# Side-chain edits in a minibinder against 2-dehydropantoate 2-reductase

The target was 2-dehydropantoate 2-reductase from Saccharomycetales.

Target sequence: MTLPKVLIVGAGGIGTINALALDLNGKADATLVVRSDYNLVKEKGYEINSSMYGNFHNWRPNHFVPSIDVAAKEHGPFDFIMVTTKNIPDGPSSCESIIESAVTPGFTTIVLMQNGIDIEVPMKKAFPNNVVLSGVIYIGSSNENGVVTAKGTDTIRIGSFNDNPKEFAAMEKFAEIYQIEGKNTVVVDHECRKARWEKLVYNVSFNPLTAIVNMDVNRCQIHGANETLIRPAMRELIAIAKSDGYDIPEKTMEFFIHIGDGFFYCPSMCIDTRKKQLMEIEVILGNPLKVAEKNGVDAPILNTFYNLLKLKQMQLKEDKGLVKIDKEDYVGNNSDEYPSIFIEKNNLK

Starting minibinder sequence: MREKLEKLKKEAYKIGKSAAKYGDEDAHDVAFLAYQHFYFALFSIMFGESDETILNLKNNAKAAIEEFKEKIPNLPPEQRERAQRYADELLALF

Predicted structure:
Amino acid sequence: MTLPKVLIVGAGGIGTINALALDLNGKADATLVVRSDYNLVKEKGYEINSSMYGNFHNWRPNHFVPSIDVAAKEHGPFDFIMVTTKNIPDGPSSCESIIESAVTPGFTTIVLMQNGIDIEVPMKKAFPNNVVLSGVIYIGSSNENGVVTAKGTDTIRIGSFNDNPKEFAAMEKFAEIYQIEGKNTVVVDHECRKARWEKLVYNVSFNPLTAIVNMDVNRCQIHGANETLIRPAMRELIAIAKSDGYDIPEKTMEFFIHIGDGFFYCPSMCIDTRKKQLMEIEVILGNPLKVAEKNGVDAPILNTFYNLLKLKQMQLKEDKGLVKIDKEDYVGNNSDEYPSIFIEKNNLK
Amino acid sequence: MREKLEKLKKEAYKIGKSAAKYGDEDAHDVAFLAYQHFYFALFSIMFGESDETILNLKNNAKAAIEEFKEKIPNLPPEQRERAQRYADELLALF
Repeated sequence: MTLPKVLIVGAGGIGTINALALDLNGKADATLVVRSDYNLVKEKGYEINSSMYGNFHNWRPNHFVPSIDVAAKEHGPFDFIMVTTKNIPDGPSSCESIIESAVTPGFTTIVLMQNGIDIEVPMKKAFPNNVVLSGVIYIGSSNENGVVTAKGTDTIRIGSFNDNPKEFAAMEKFAEIYQIEGKNTVVVDHECRKARWEKLVYNVSFNPLTAIVNMDVNRCQIHGANETLIRPAMRELIAIAKSDGYDIPEKTMEFFIHIGDGFFYCPSMCIDTRKKQLMEIEVILGNPLKVAEKNGVDAPILNTFYNLLKLKQMQLKEDKGLVKIDKEDYVGNNSDEYPSIFIEKNNLK
Repeated sequence: MREKLEKLKKEAYKIGKSAAKYGDEDAHDVAFLAYQHFYFALFSIMFGESDETILNLKNNAKAAIEEFKEKIPNLPPEQRERAQRYADELLALF
């Protein structure tokens, strides 16, 4: 009996720990796509500092490759693709385009390990004959130049976007190949949209605020943000989720507000802006706000966060050469026309 | 089960603070790991997860503490008495 083949796309902190867990479990044939760090990993391997899995020196995944195309050619077809990259629909490449060459129609199960809601919509549109599963994660892991640090639990809520037997079978198979008794936890979750709304209670509040003001969670709280911004933002999200049919207990707010007490940490979006990297603003804020608009729910704090972050994101895109502003195109025009001009000159629609 | 998990969580947090104070990095890491397991077990109760999931989280924390205890002889000598006390205090609450 051959082992299930798993491709892990994204070699950040999450993807490297996922590859480690699959290799340690021994019930899957895992391949990690390692792009910029490929030569480093080939020559020196990873340094893994995991309180859960232990420390590994010069650790190399059982299979690692420099690109998706090489993965597909050398190690496919894949039973699973775990997508662990940031999800930036407003970025230069879509997640679906990145994995396309490794997806076998009707065979491959795609597991979206990324934040947000409605993230399966473009993936299902691109791959209508493939199972797409939700992987809600709660692990904190970083990868800095091949030094991977993961000091907490590895817990994955594997879930179905559609209630059908084929997706349920895929969820159970994933749990079998990933879970290691005594080490990690895989939760089979039949209410994955609710779980994603629940995680968003944190992600729409602390991630945007800390990224906008460049201030860690506890400093924001020291200066009164719990009352002025955080609780009101969380209540807006809970109202949006309710309009979508999901009752989130108000005590969920207090759970997330206090989870980081005393640690003075920056959430992932804050780290992204400090590293001058594009942020997941559409899947974390944009998509929930589309639900709010559709259902007539007022979300002024979340909308303000979203629009401020869109300005920061566009500044980042301009700095990276992804969009261009030539003053000549705007001089002589009313500033109310500037957004239309920008869209046209950058071929955005 | 909730009451016991709350006691375990509180004790793991207390031990983590003590380990950090003395610079006992391995003890701090296992205490924090245990703390997170108990925190997520309590979260799982709040959202109606299966008893199997809750027990898995609790048992994984126990396994991590037991593994740490087996490795105490490998710690710097000045840490060993504290590490033994930390492990025994947590395990006694299970």

All structures here were predicted, and every change in binding was computed from those predicted interfaces rather than measured.

## H37→S + A63→H

H37→S + A63→H was predicted to be damaging relative to the starting design, which remained the baseline. On binder helix 2, H37 had rested against target T153, a residue the shorter serine hardly reached. On helix 3, the new H63 met target G182 just as alanine had. Elsewhere, binder F32 gained target G152, while binder F47 lost target T252. Thinner packing at T153 may have contributed, but the two edits were not separated.

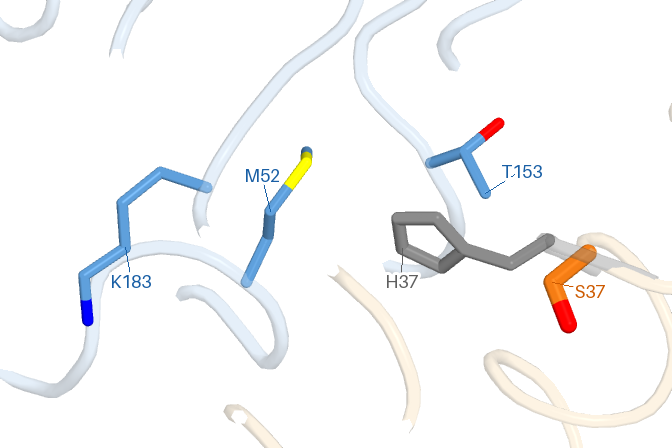
H37→S near target M52, T153 and K183, with the old side chain in gray, the new one in orange and target residues in blue. Dashes in these pictures mark polar contacts in a single prediction; the discussion ignores those that don't recur across predictions.

## L57→F

The prediction for L57→F, on helix 3, was advantageous. Leucine had contacted only target T185, whereas phenylalanine lay across T155, T185 and V187, all on strands of the target. Binder F32 also picked up target G152. Threonine and valine present methyl groups on a sheet face, and the broader ring probably covered them more fully. This variant became the baseline.

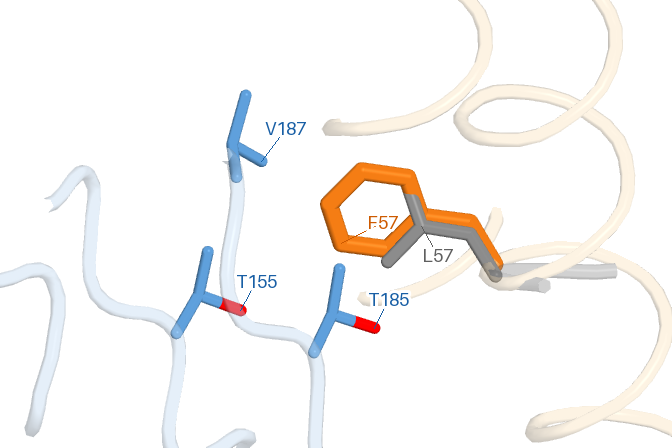
L57→F beside target T155, T185 and V187.

## N56→Y

One position earlier, N56→Y was predicted to be severely damaging. The asparagine had formed a hydrogen bond with target T185. The tyrosine variant could not be placed reliably, so there were no new contacts to interpret. A bulky, rigid ring may have fitted poorly beside that strand. The baseline kept N56.

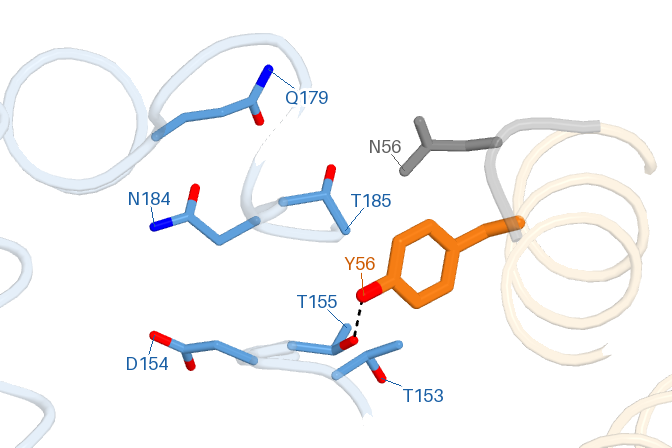
N56→Y with target T153, D154, T155, Q179, N184 and T185.

## D29→Q + F47→Y

Together, D29→Q + F47→Y were predicted to be tolerated, with little net change. On helix 2, glutamine gave up the salt bridge from D29 to target K151 and only grazed that lysine and S51. At the other end of the helix, Y47 kept phenylalanine's contacts with target E198 and P249, added K194, and hydrogen-bonded to T252 instead of packing against it. Binder Q36 lost a hydrogen bond to target T153. Gains and losses may have cancelled, and neither edit was kept.

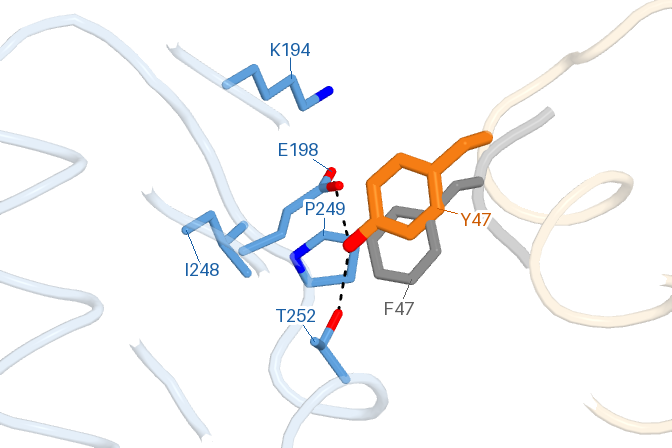
F47→Y among target K194, E198, I248, P249 and T252.

## Y39→W + L42→F

The helix 2 pair Y39→W + L42→F came out as strongly damaging in the prediction and was dropped. In the baseline, Y39 lay against F255 and I259 on a target helix, while L42 had no persistent contact with the target. The variant's position was too uncertain to describe. Enlarging two side chains a helical turn apart could have crowded this face, though neither edit could be blamed individually.

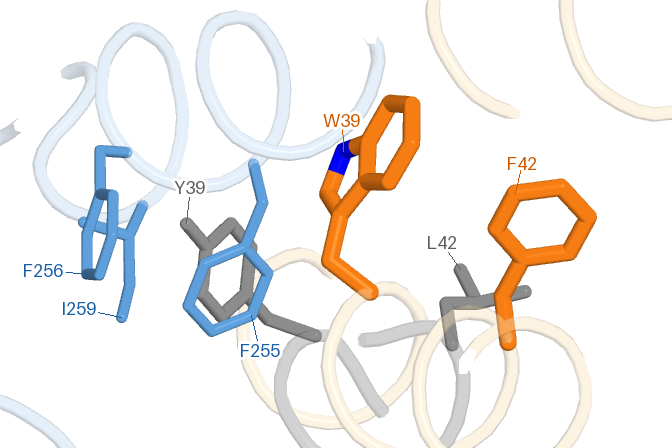
Y39→W + L42→F near target F255, F256 and I259.

## L33→V + M46→A

Predicted binding was about the same with L33→V + M46→A, a tolerated pair on helix 2. Valine retained target S51 and G152 but lost leucine's contacts with M52 and T153. M46 had only brushed target T252 and F255 in this baseline, and alanine made similarly faint contact with K251. Binder H28 gained target F263, which may have offset some lost packing. The baseline did not change.

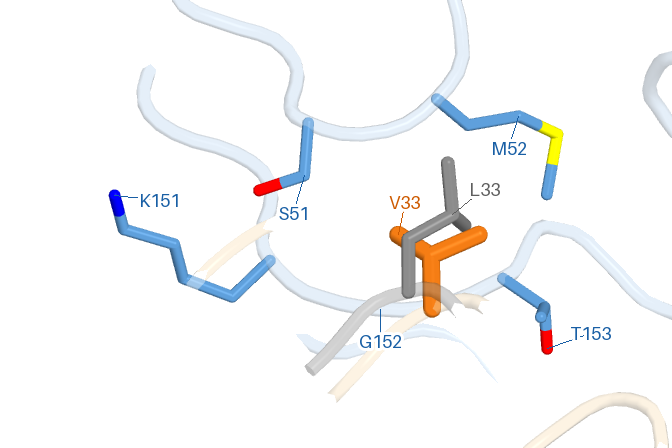
L33→V facing target S51, M52, K151, G152 and T153.

## Y39→D

Y39→D was predicted to be neutral and was not carried forward. Aspartate still touched target F255 but no longer reached I259. Other contacts appeared, with binder H28, F40 and F47 meeting target F263, F255 and K194, respectively. A carboxylate is usually a poor partner for a hydrophobic patch, so either these adjustments compensated or the tyrosine ring had contributed less than its size suggested.

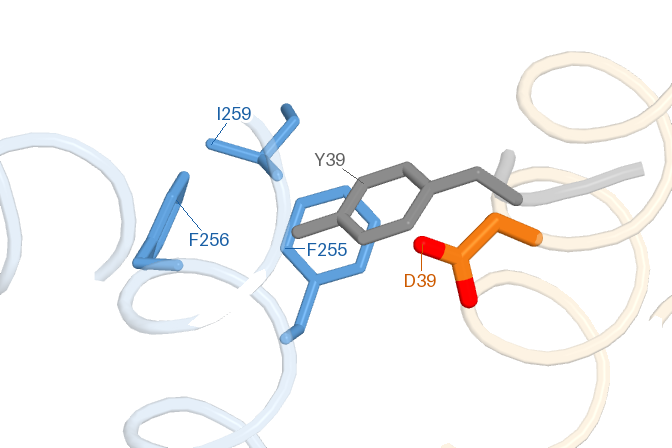
Y39→D alongside target F255, F256 and I259.

## E49→D

Shortening an acidic side chain with E49→D was predicted to be advantageous. From the loop between binder helices 2 and 3, both glutamate and aspartate formed a salt bridge with target R157. The only new contact was elsewhere, a hydrogen bond from binder Y39 to the backbone of target I259. Aspartate has one fewer rotatable bond and might have held the bridge at a lower entropic cost, but the contacts did not settle the cause. D49 joined F57 in the baseline.

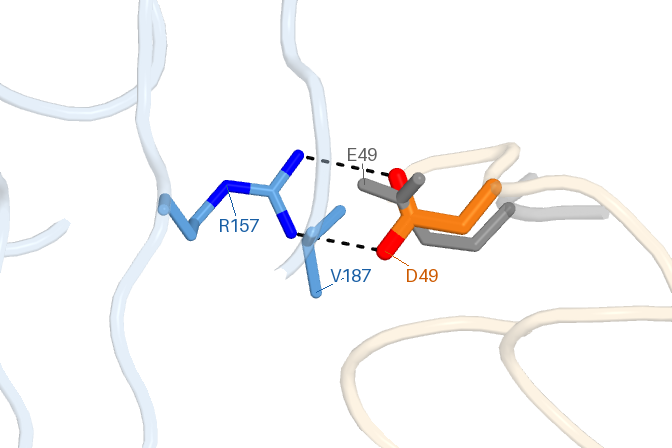
E49→D with target R157 and V187.

## Y39→M

The Y39→M variant was predicted to be tolerated, about level with the baseline. Methionine preserved the packing against target F255 and I259 but could not reproduce tyrosine's hydrogen bonds to their backbones. Taken with the aspartate result, this suggested that neither the ring nor its hydroxyl was essential. Tyrosine stayed.

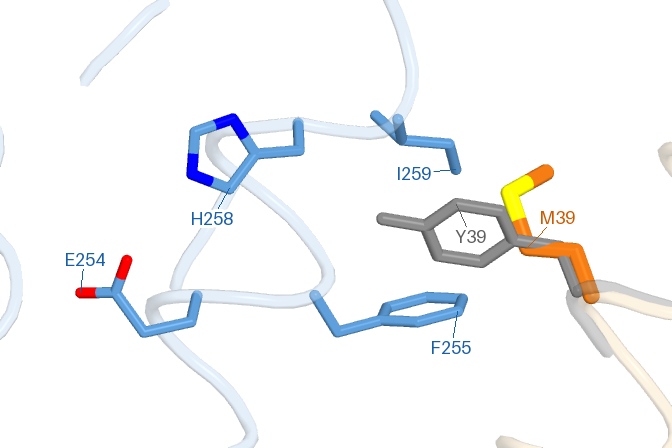
Y39→M next to target E254, F255, H258 and I259.

## L42→V

L42→V was predicted to be highly damaging. In this baseline, L42 leaned on target F255, whereas valine made no lasting target contact. Binder Y39 also lost its hydrogen bond to the backbone of target I259, and binder N56 lost its bond to target T185, although binder Y13 gained target D261.

Changes on both helices 2 and 3 suggested a shift in the binder's own packing or its seating on the target. Valine is shorter, branched near the backbone and less favorable in a helix. A need for leucine's particular shape would also fit the earlier variant containing F42. Leucine was retained.

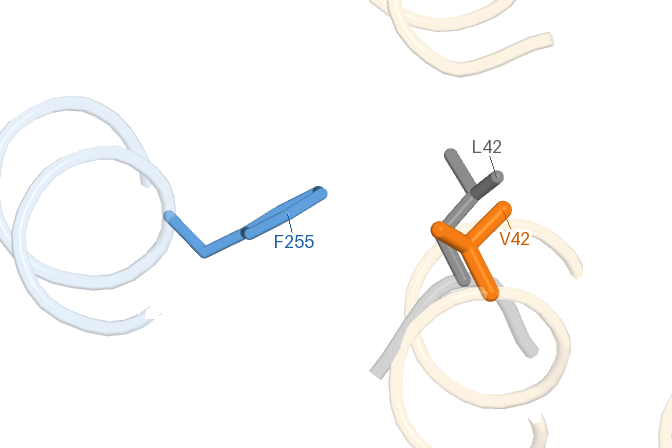
L42→V beside target F255.

## M46→Y

M46→Y made no appreciable difference to predicted binding. Methionine, late in helix 2, now contacted target K251, T252 and F255; tyrosine kept K251 and exchanged the others for P249. Binder Y13 lost target F263, and the hydrogen bond from binder Y39 to the backbone of target I259 disappeared. With alanine also tolerated in a pair, position 46 looked permissive about size. The edit was set aside.

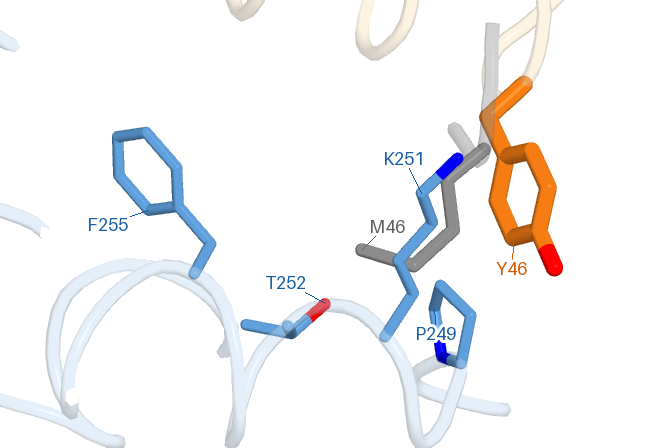
M46→Y among target P249, K251, T252 and F255.

## F47→R + N56→R

Introducing two arginines, F47→R + N56→R, was predicted to be advantageous. F47 had touched only target E198 in this baseline. R47 lay against target R157 and E198 and formed salt bridges with D189, E191 and E198. That acidic cluster plausibly outweighed the nearby positive charges of target R157 and K194.

On helix 3, R56 replaced asparagine's hydrogen bond to target T185 with one to Q179, and its flexible chain ran along both residues, perhaps fitting where tyrosine's ring had not. Binder Y13 lost target F263, and binder Y39 lost its bond to the backbone of target I259. The benefit could not be divided between the arginines, and both entered the baseline.

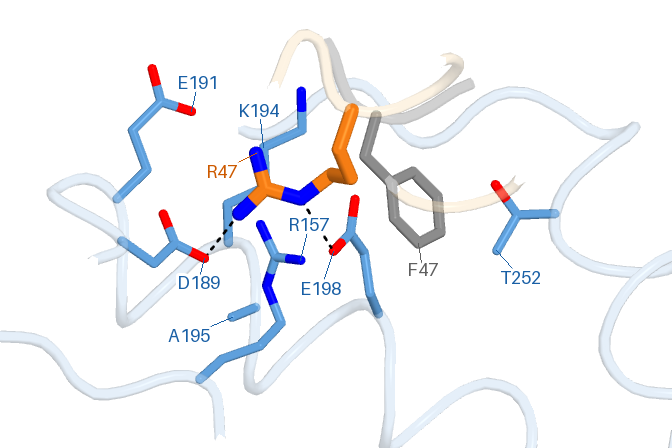
F47→R with target R157, D189, E191, K194, A195, E198 and T252.

## L33→I

The isomeric edit L33→I was predicted to be tolerated, without a clear gain. Isoleucine met the same target loop residues as leucine: S51, M52, G152 and T153. Binder D29 added contact with target S51, and binder H37 formed a hydrogen bond to the backbone of target K183, but these apparently counted for little. The baseline kept leucine.

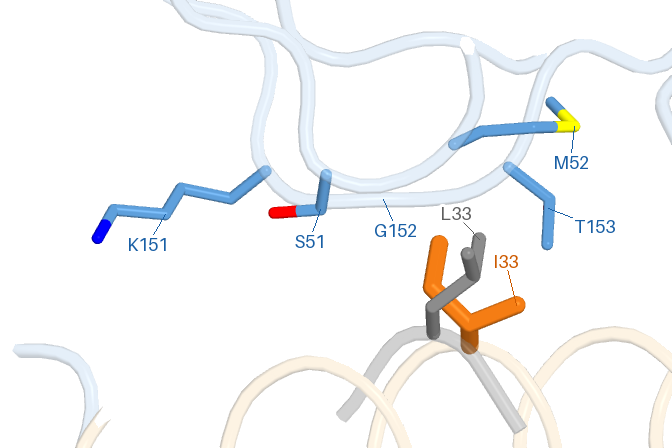
L33→I facing target S51, M52, K151, G152 and T153.

## L33→V

On its own, L33→V was neutral in the prediction. Valine held target S51, M52 and G152 but lost T153, and binder D29 and H37 gained the same contacts as in the isoleucine variant. These target loops seemed to accept aliphatic side chains of several shapes. The edit was not adopted.

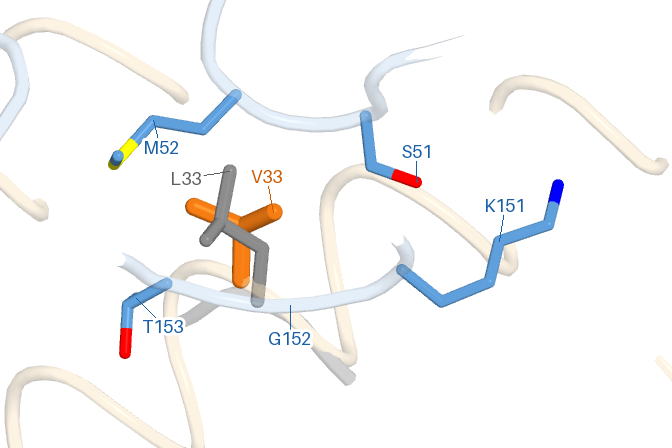
L33→V near target S51, M52, K151, G152 and T153.

## Y35→V

For Y35→V, on helix 2, the predicted effect was very damaging. Tyrosine had only skimmed target H258 and I259, and valine had no consistent target contact. Over on helix 3, binder E67 lost its salt bridge with target K183. The faint local contacts did not explain so large a penalty; tyrosine may have supported the binder's fold, or valine may have disturbed the helix. Y35 remained.

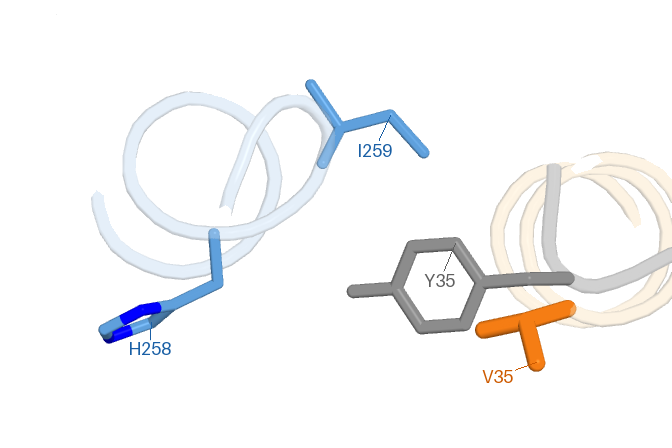
Y35→V beside target H258 and I259.

## D29→E + F43→Y

D29→E + F43→Y was predicted to be tolerated, leaving binding about where it had been. Glutamate preserved both the packing and the salt bridge with target K151. Farther along helix 2, position 43 traded its contact with target F255 for contact with R157 and a hydrogen bond to E198. Binder R47 stopped packing against target E198 and gained a hydrogen bond to the backbone of E191. This looked like an even exchange, and neither edit was kept.

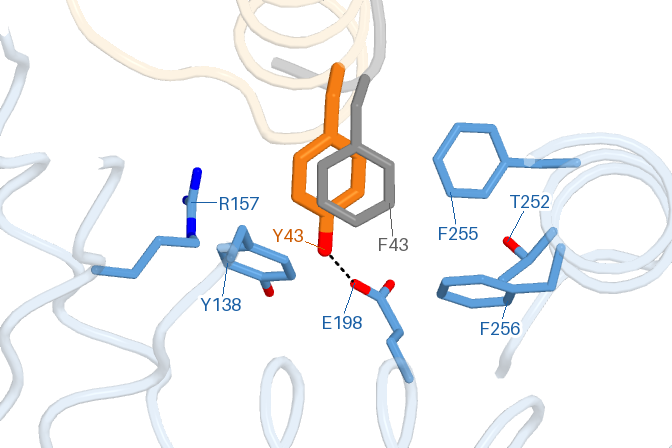
F43→Y among target Y138, R157, E198, T252, F255 and F256.

## The final design: F47→R + E49→D + N56→R + L57→F

The best design carried F47→R + E49→D + N56→R + L57→F. It was predicted to bind far better than the starting design, and its interface was modelled with confidence.

Final sequence: MREKLEKLKKEAYKIGKSAAKYGDEDAHDVAFLAYQHFYFALFSIMRGDSDETILRFKNNAKAAIEEFKEKIPNLPPEQRERAQRYADELLALF

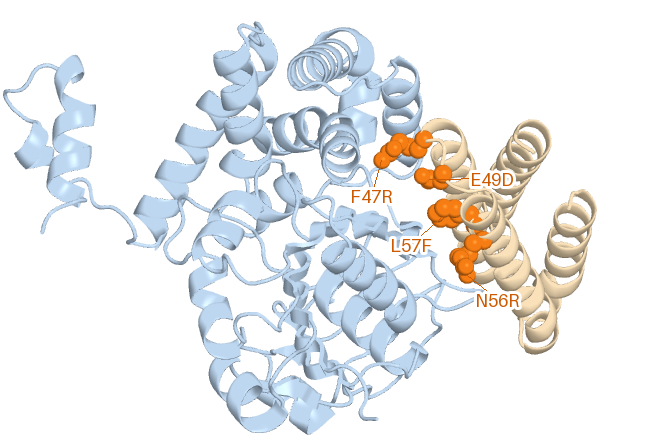
The whole final complex, with the target in pale blue, the binder in pale orange and the side chains that differ from the start as orange spheres.

## What the predictions favored against this target

Binder helices 2 and 3 and their connecting loop carried the interface. The predictions favored an aromatic ring at binder position 57 over target T155, T185 and V187, and aspartate over glutamate at 49, opposite target R157. They also favored arginines at 47 and 56, tested only together, with the first reaching target D189, E191 and E198 and the second reaching Q179.

Several unedited binder residues completed the site, though their importance went untested. F32 and F40 met target F263 and Y138, respectively, Q36 hydrogen-bonded to target T153, N60 bonded along target G182 to T185, and E67 paired with target K183.

Other binder positions allowed some latitude. Position 33 accepted leucine, isoleucine or valine, 39 accepted tyrosine, methionine or aspartate, and 46 took small or large side chains. Within paired edits, 29 accepted glutamate or glutamine and 43 accepted tyrosine.

The predictions disfavored valine at 35 or 42, tyrosine at 56, and the pairs Y39→W + L42→F and, less severely, H37→S + A63→H. Sparse contact with the target did not make a residue safe to replace: binder Y35 and L42 touched it little, yet the predictions strongly favored keeping both.